Reshaping a minibinder against a helix-turn-helix protein

The starting design was a 91-residue helical minibinder that lay with its second, third and fourth helices against an HTH cro/C1-type domain-containing protein from an Alphaproteobacteria bacterium. Every structure and outcome here was computed, and none was confirmed by experiment.

Target sequence: MTDEDLAAQVASNSDAALLPVEIDVKAIRATSNLSQVKFARMFGIKPATLRNWEQGRTTPEGPARALLTIIKNDPEAAFKALQITTRS

Starting design: SPFIPFDFENVDTAEDVERLLAEMERNPDRISDRQAAELLLAMFRYRARSLEEGLSEEEEDEYIRLFERALEIVARFDIAAVLAALRRLIA

Computed backbone of the complex, before any changes:
Amino acid sequence: MTDEDLAAQVASNSDAALLPVEIDVKAIRATSNLSQVKFARMFGIKPATLRNWEQGRTTPEGPARALLTIIKNDPEAAFKALQITTRS
Amino acid sequence: SPFIPFDFENVDTAEDVERLLAEMERNPDRISDRQAAELLLAMFRYRARSLEEGLSEEEEDEYIRLFERALEIVARFDIAAVLAALRRLIA
């Protein structure tokens, strides 16, 4: 059982009241200690898009969902990878 | 002569990213979960470096397009496997 399996179930069940797992983008970003603007720039997301995701107006799909799932599942590994290039 | 291995270490410019992505897209069956993790790490290194240089809007749009292509490759793989590989690469 993987996050991809859960994501496929969510995609086939579009009724928000029945979704088993919702991506909480704000919580994921919070683990990074990055502002909305910095997080968006780091991961190639338009700031308006990130804001809409965090407000629940839209939901991440496709590659963006995969990236956010990676960060959600192991924020320490994801951010350590970033710190390799930003540590000095 | 055999194919050229994917070069994850010399990825400094948008042209380097484009060359790497094109090679991986042309050879999808040769990509392992380790190489998906190496691609992700290479994209992070490229982004951190490019942000230090101060990019134009055109350059930002190019980065977004390239990163989306990279993530399409990574999305083909089991995320747990990619994370395990990423942990080993940064240990």

The middle of the interface was oily. The binder's L40, L41, F44, F67 and L71 covered a patch formed by the target's F43, P63, L67, I70, A81 and L82, while its I79, L83 and I90 followed the target from T69 to I84. At the edges, binder E60 made a salt bridge with target R41, and binder R87 with target D74. Each mutant was built on the best design so far, the working design, and compared with it.

The first mutant was L41A/F67H/L71F/A75G. Binder L41 had rested on target A81, F67 on F43 and L67, and L71 on P63 and L67, while A75 grazed A66. The changes left a weaker predicted binder, with no reliable placement on the target. Disturbing so much of the oily center may have spoiled the fit, but no single change could be blamed.

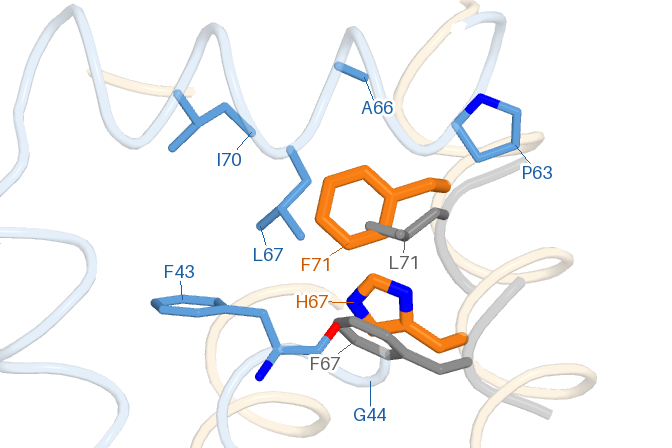
L71F and F67H near target F43, P63 and L67, with old side chains in gray, new ones in orange and target residues in blue. In every panel, a dashed line is a polar contact in that particular model; the description keeps to bonds found in a majority of the models.

R45T/L55F replaced a second-helix arginine that lay against target T85 and a loop leucine with no lasting target contact. With this pair, the binder was predicted to hold the target less firmly. The modelled complex was too uncertain to show why.

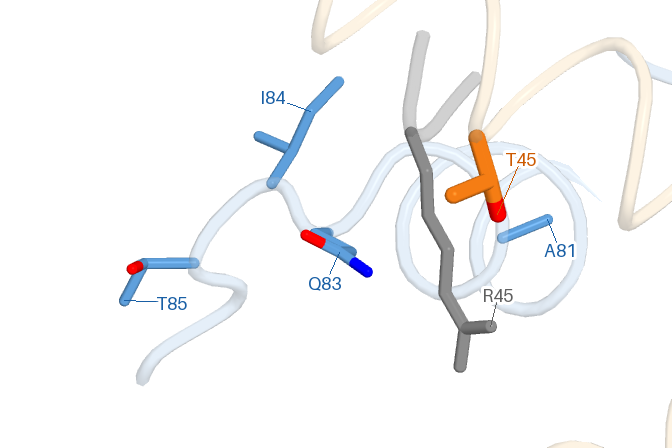
R45T beside target A81, Q83, I84 and T85.

R47K/A48L/I64Q/I79F touched all three contacting helices. Binder R47 had hydrogen-bonded to the backbone of target R41 and leaned on M42. A48 had brushed target T85 and T86, I64 had met G44, and I79 had covered T69 and I70. In the prediction, the set seemed to hurt binding badly, and no dependable arrangement emerged. The extra bulk at 48 and 79 was one possible cause.

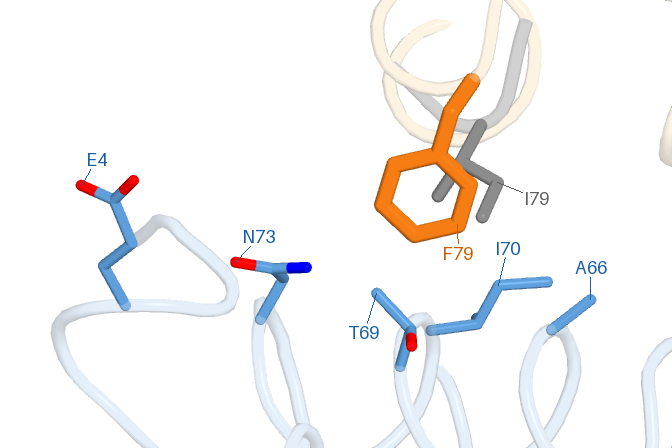
I79F among target A66, T69, I70 and N73.

R47H/A48V/I64S/L71V revisited the binder residues facing target R41, M42, G44 and T85, and also shortened the leucine lying on target P63 and L67. Predicted affinity declined from that of the working design. The new contacts could not be read with confidence, though smaller side chains at 64 and 71 would plausibly cover less of the target.

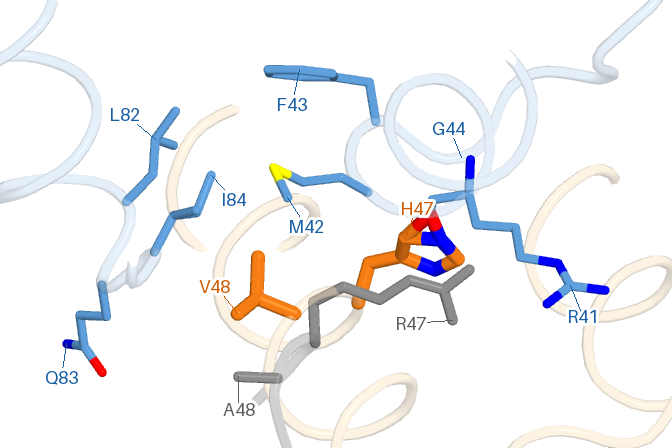
R47H and A48V with target R41, M42, L82 and I84.

F67Q changed only the third-helix phenylalanine that sat against target F43 and L67. With it installed, the design was expected to be a far superior binder. The glutamine hydrogen-bonded to the backbone of target F43 and G44, where a helix gives way to a loop. Such places often leave backbone groups without partners, and an amide can satisfy them as a phenyl ring cannot, which probably explained the gain.

The surroundings adjusted too. Binder R47 reached target L82 and no longer sat close to the like charge of target R41, while binder D61 formed a salt bridge with target K46 and I64 settled against the same lysine. Binder R45 eased off target T85, and L51 off M42. F67Q joined the working design.

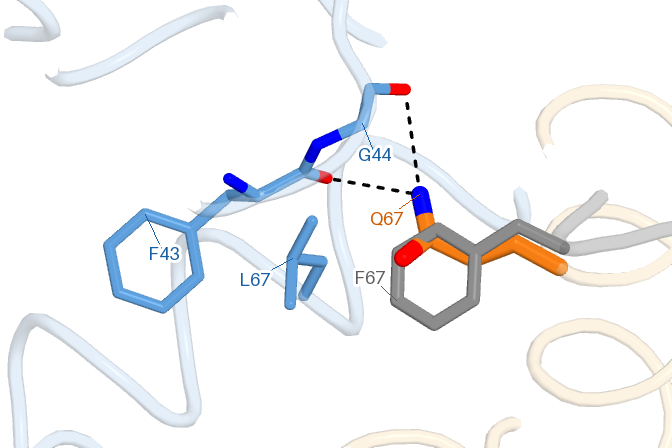
F67Q with target F43, G44 and L67.

In F3Y/E18D/E72A/A75G, binder F3 and E18 had made no regular contact, whereas E72 had rested on target P63 and A75 had skimmed A66. The changes left a much weaker predicted binder that found no convincing position. Trimming E72 and putting a flexible glycine in the third helix may have loosened that end of the interface.

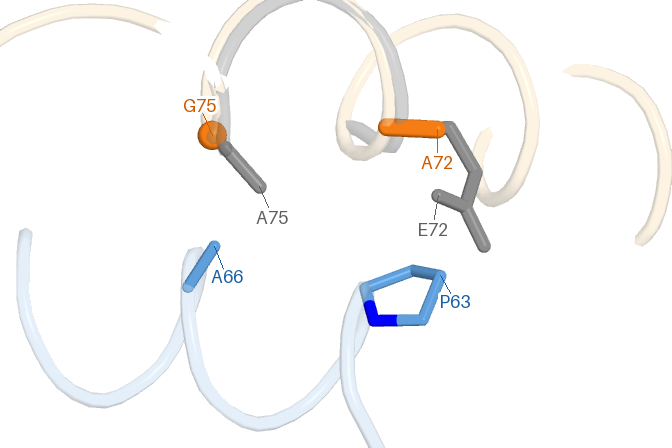
E72A and A75G opposite target P63 and A66.

R45T/I90L altered an arginine that by now only grazed target A81 and T85, along with a fourth-helix isoleucine that lay on target A77, K80 and I84 and bonded to K80 through its own backbone. With both changes, the modelled binder held the target much less firmly. T45 rested on target T85, and L90 on A77, K80 and A81 without the backbone bond. Binder R87 also stopped nestling against target D74. This mutant alone could not show which change was responsible.

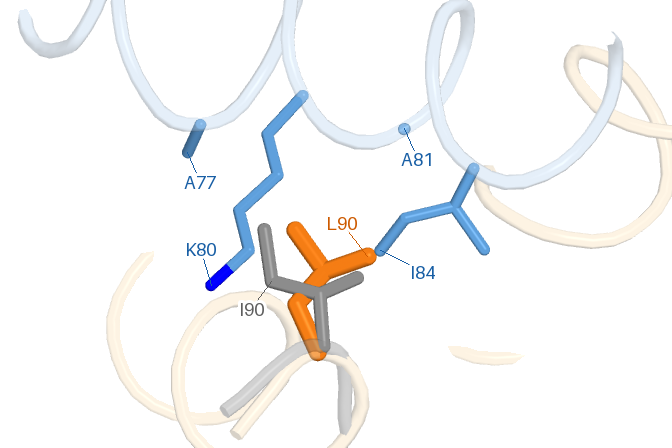
I90L against target A77, K80, A81 and I84.

R45T was then made by itself, replacing the same light touch on target A81 and T85. It seemed to hurt predicted binding severely. The threonine just reached target A81, and farther away, binder D61 and I64 both lost hold of target K46. The arginine's own slight contacts did not explain so large an effect. Threonine branches close to the backbone and suits helices poorly, so it may have unsettled the second helix and the way the binder sat.

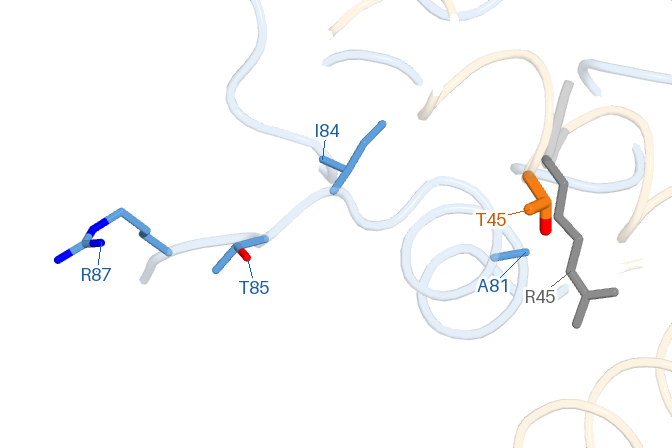
R45T near target A81, I84 and T85.

L86R put a charged side chain in the fourth helix, where leucine had lightly met target A77 and A81. Computed affinity fell far below that of the working design. The arginine only skimmed target I70, D74, A77 and A78, forming no salt bridge. Binder L51 regained target M42 and E60 regained R41, but binder L41, E68 and I79 lost target A81, P63 and T69, respectively. An unpaired charge in mostly oily surroundings probably pushed the binder out of position.

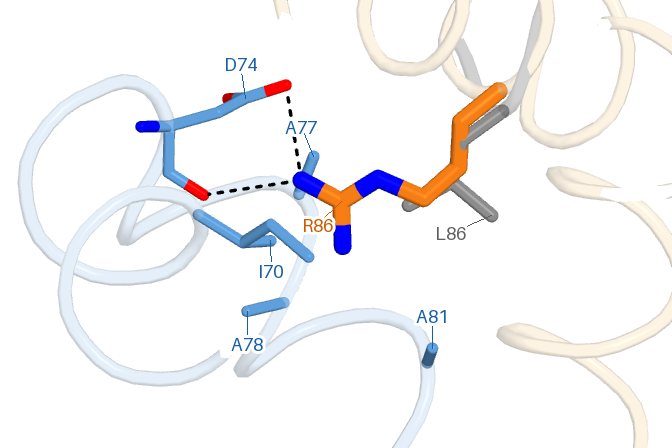
L86R among target I70, D74, A77, A78 and A81.

R45T/E60D/E68N/D78P combined the change beside target A81 and T85 with one at binder E68, which lay on target P63, and others at E60 and D78, which had no stable partners. With these installed, the design was predicted to be a far inferior binder. Its placement was unresolved, but R45T had already caused a large drop without help.

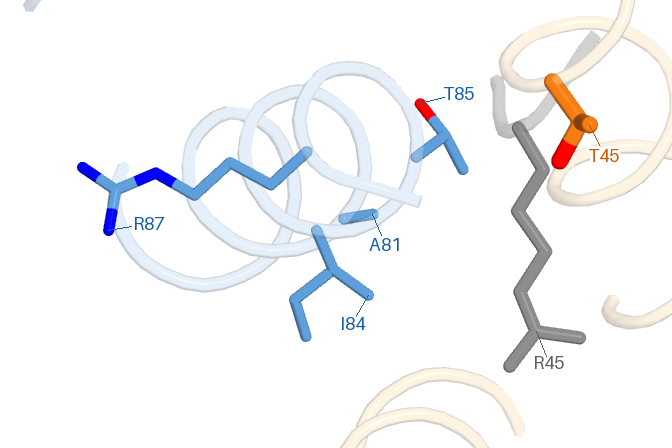
R45T and the target's A81, I84 and T85.

D33V/R45T paired that same arginine change with one at a second-helix aspartate that made no consistent target contact. It left a much weaker binder in the prediction. V33 found no partner, T45 grazed target A81, and the salt bridge from binder D61 to target K46 disappeared again. The resemblance to R45T alone pointed to the threonine.

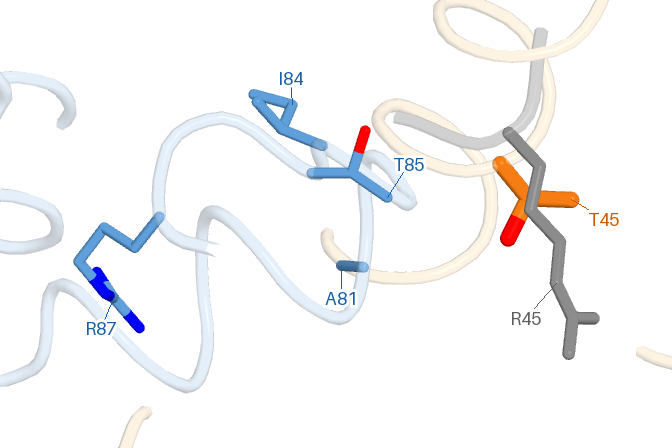
R45T alongside target A81, I84, T85 and R87.

L41W/Y63S/I79V/L86Y changed side-chain sizes across the interface. Binder L41 had sat on target A81, Y63 on G44, and I79 on T69 and I70, with L86 just reaching A77 and A81. With these changes, the binder was expected to hold the target far less firmly. No trustworthy complex emerged, perhaps because large rings crowded one region while smaller residues opened gaps in others.

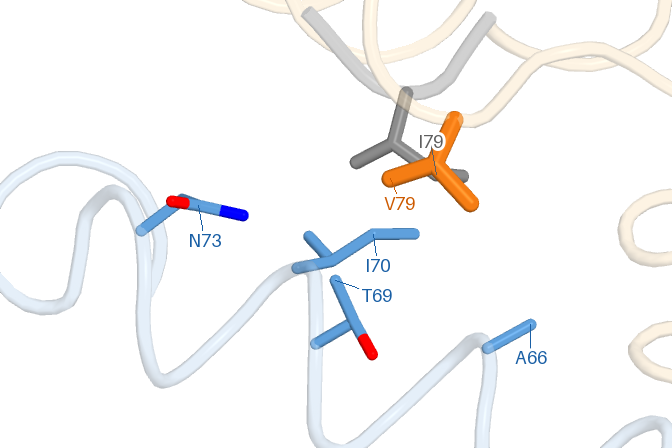
I79V with target A66, T69, I70 and N73.

A48G/I90L removed a methyl group that brushed target L82 and T85, and again replaced the isoleucine on target A77, K80 and I84. The pair seemed to help predicted binding. G48 lay lightly against target L82 and I84, while L90 covered A77, K80 and A81, this time keeping its backbone bond to K80. Glycine may have made room for the target's tail, and leucine may have fitted the helix end better, but neither was tested alone. Both were carried forward.

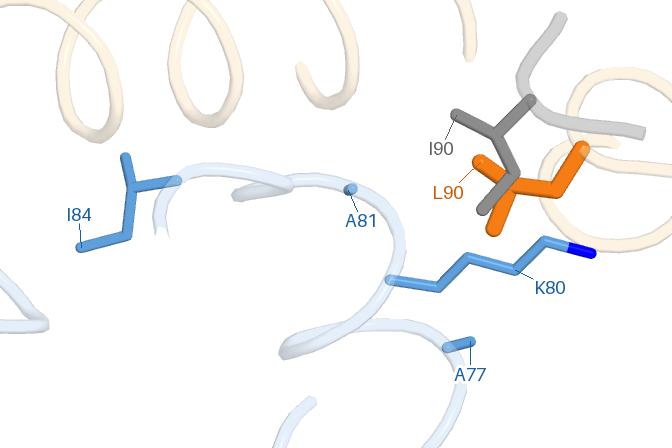
I90L beside target A77, K80, A81 and I84.

E52W/D61R/L71F/A80Y came next. Binder E52 had leaned on target I84, D61 now only skimmed K46, L71 covered P63 and L67, and A80 had no regular contact. Predicted affinity dropped steeply from the working design. W52 and R61 made no lasting contacts, F71 kept the leucine's partners, and Y80 grazed target L18 and N73. The added rings thus bought little, and a positive charge near target K46 may have been repelled.

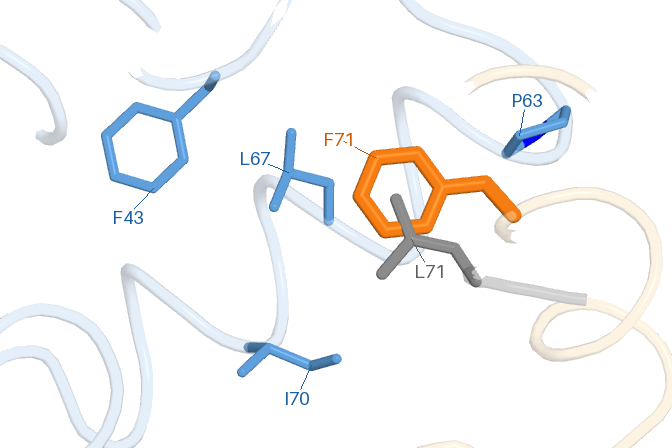
L71F among target F43, P63, L67 and I70.

R45T/Y63F replaced the arginine, now brushing target A81 and Q83, and took the hydroxyl off the tyrosine lying on target G44. With both installed, the design was modelled as a much poorer binder. F63 stayed on target G44 and T45 just met A81. Binder E60 even gained a salt bridge to target R41, and L86 settled on A77. These contacts did not account for the loss, which left R45T as the likeliest cause.

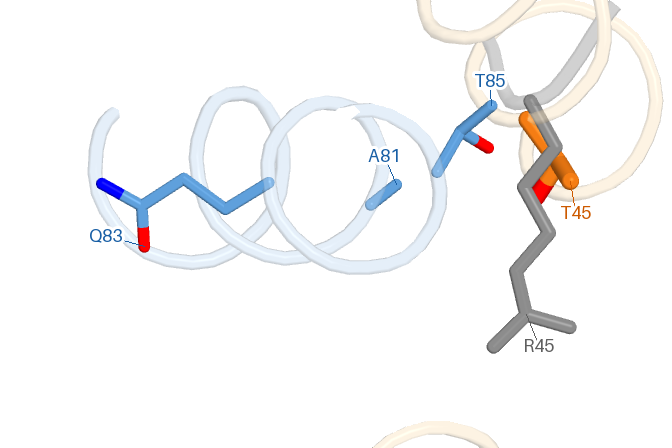
R45T near target A81, Q83 and T85.

L41V/R87N shortened the binder leucine on target A81 and the arginine that lay against target D74 in a salt bridge. The pair left a weaker predicted binder. V41 fell out of steady contact, and N87 made a hydrogen bond to target D74. A neutral amide was probably a poorer partner for that aspartate than a positive charge, although the valine could have contributed.

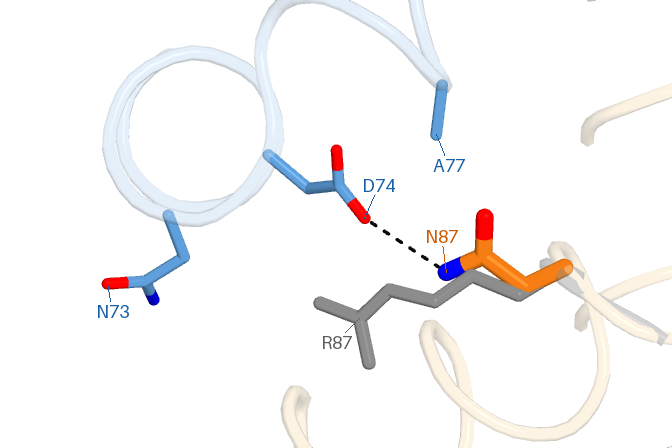
R87N facing target N73, D74 and A77.

E52R/L55F/V74I/A75M worked around the rim. Binder E52 had rested on target I84, L55 had no settled partner, and V74 and A75 had only grazed I70 and A66, respectively. With these changes, the binder held the target more firmly in the prediction.

R52 hydrogen-bonded to the backbone of target L82 and Q83, F55 lay against R41, and M75 reached G62 and P63, while I74 still only brushed I70. Binder R45 gained bonds to the backbone of target K80 and A81, and binder R87 kept its salt bridge to D74 but lay less snugly against it. Arginine suits exposed backbone carbonyls, an aromatic ring pairs well with arginine, and methionine reaches where alanine cannot, so several changes may have shared the credit. All four entered the working design.

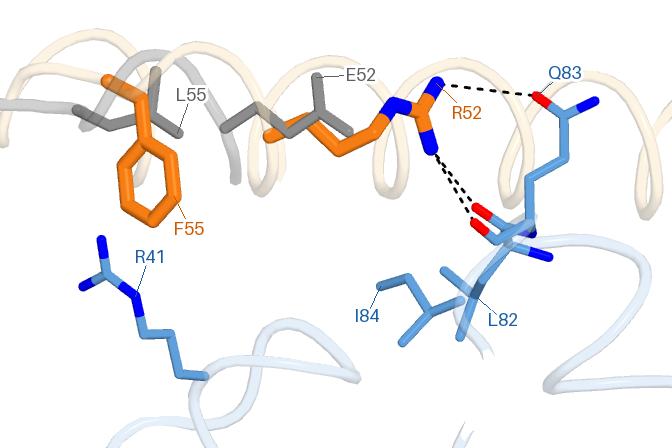
E52R and L55F with target R41, L82, Q83 and I84.

R47H/L90Y replaced an arginine that bonded to the backbone of target R41 and touched L82, and the leucine that covered target A77, K80 and A81. Computed affinity declined from the working design. H47 bonded to the backbone of target R41 and M42 and kept L82, while Y90 bonded to the backbone of A77 and A81 and rested on A77 and K80. However, binder F44 came off target F43, and R45 lost its backbone bonds. The new hydrogen bonds apparently did not repay the disturbance nearby.

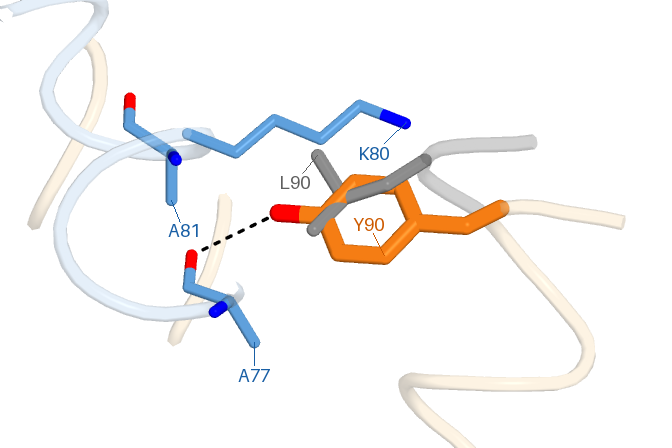
L90Y against target A77, K80 and A81.

L41R exchanged the binder leucine on target A81 for arginine. With it installed, the design was predicted to be a roughly equivalent binder, and the change was not kept. The new side chain found no steady partner, binder R45 lost its bonds to target K80 and A81, and I79 left target T69. This suggested that those contacts, like the leucine's own, were individually less important than they looked.

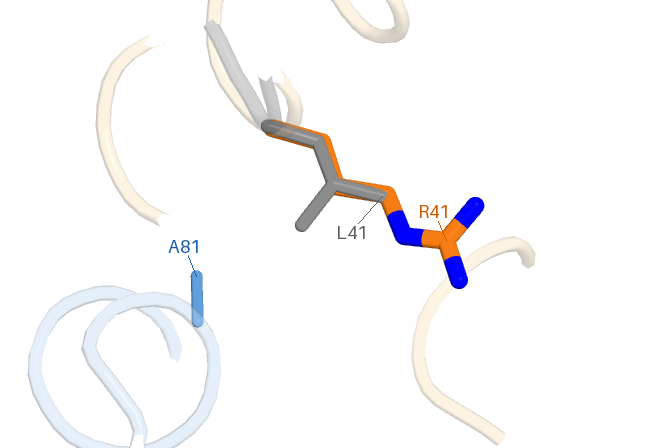
L41R beside target A81.

The best design overall carried A48G/E52R/L55F/F67Q/V74I/A75M/I90L. It had a confidently modelled interface and was predicted to bind far better than the start.

Final design: SPFIPFDFENVDTAEDVERLLAEMERNPDRISDRQAAELLLAMFRYRGRSLREGFSEEEEDEYIRLQERALEIIMRFDIAAVLAALRRLLA

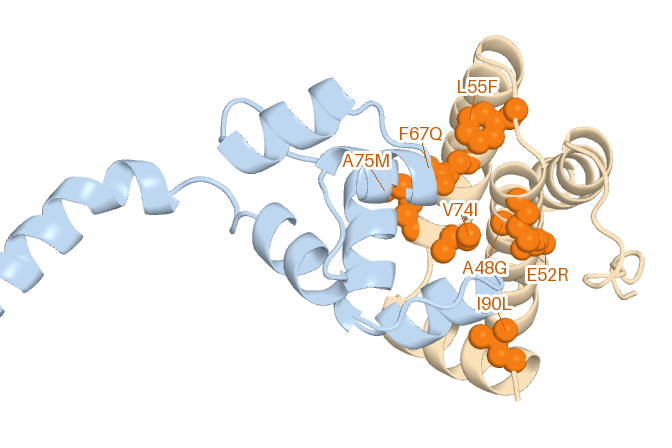
The whole final complex, with the target in pale blue, the binder in pale orange and side chains that differ from the start as orange spheres.

Against this target, the predictions favored an oily center bordered by side chains that hydrogen-bond to the target's backbone. Binder F44 filled that center against target F43, L67, I70, A78, A81 and L82, supported by the aliphatic L40, L71, I79, L83 and L90. The clearest single preference was for glutamine over phenylalanine at binder position 67, facing the backbone of target F43 and G44. Around the rim, the favored design had arginines at 47 and 52 for backbone bonds and at 87 for target D74, along with glycine at 48, a ring at 55 and methionine at 75, though these positions were only ever changed in groups.

The predictions argued most directly against replacing binder R45 with threonine and against putting arginine at 86, even though both original residues scarcely met the target when first changed alone. Binder position 41 tolerated arginine, but mutants that resized several central side chains together were consistently disfavored.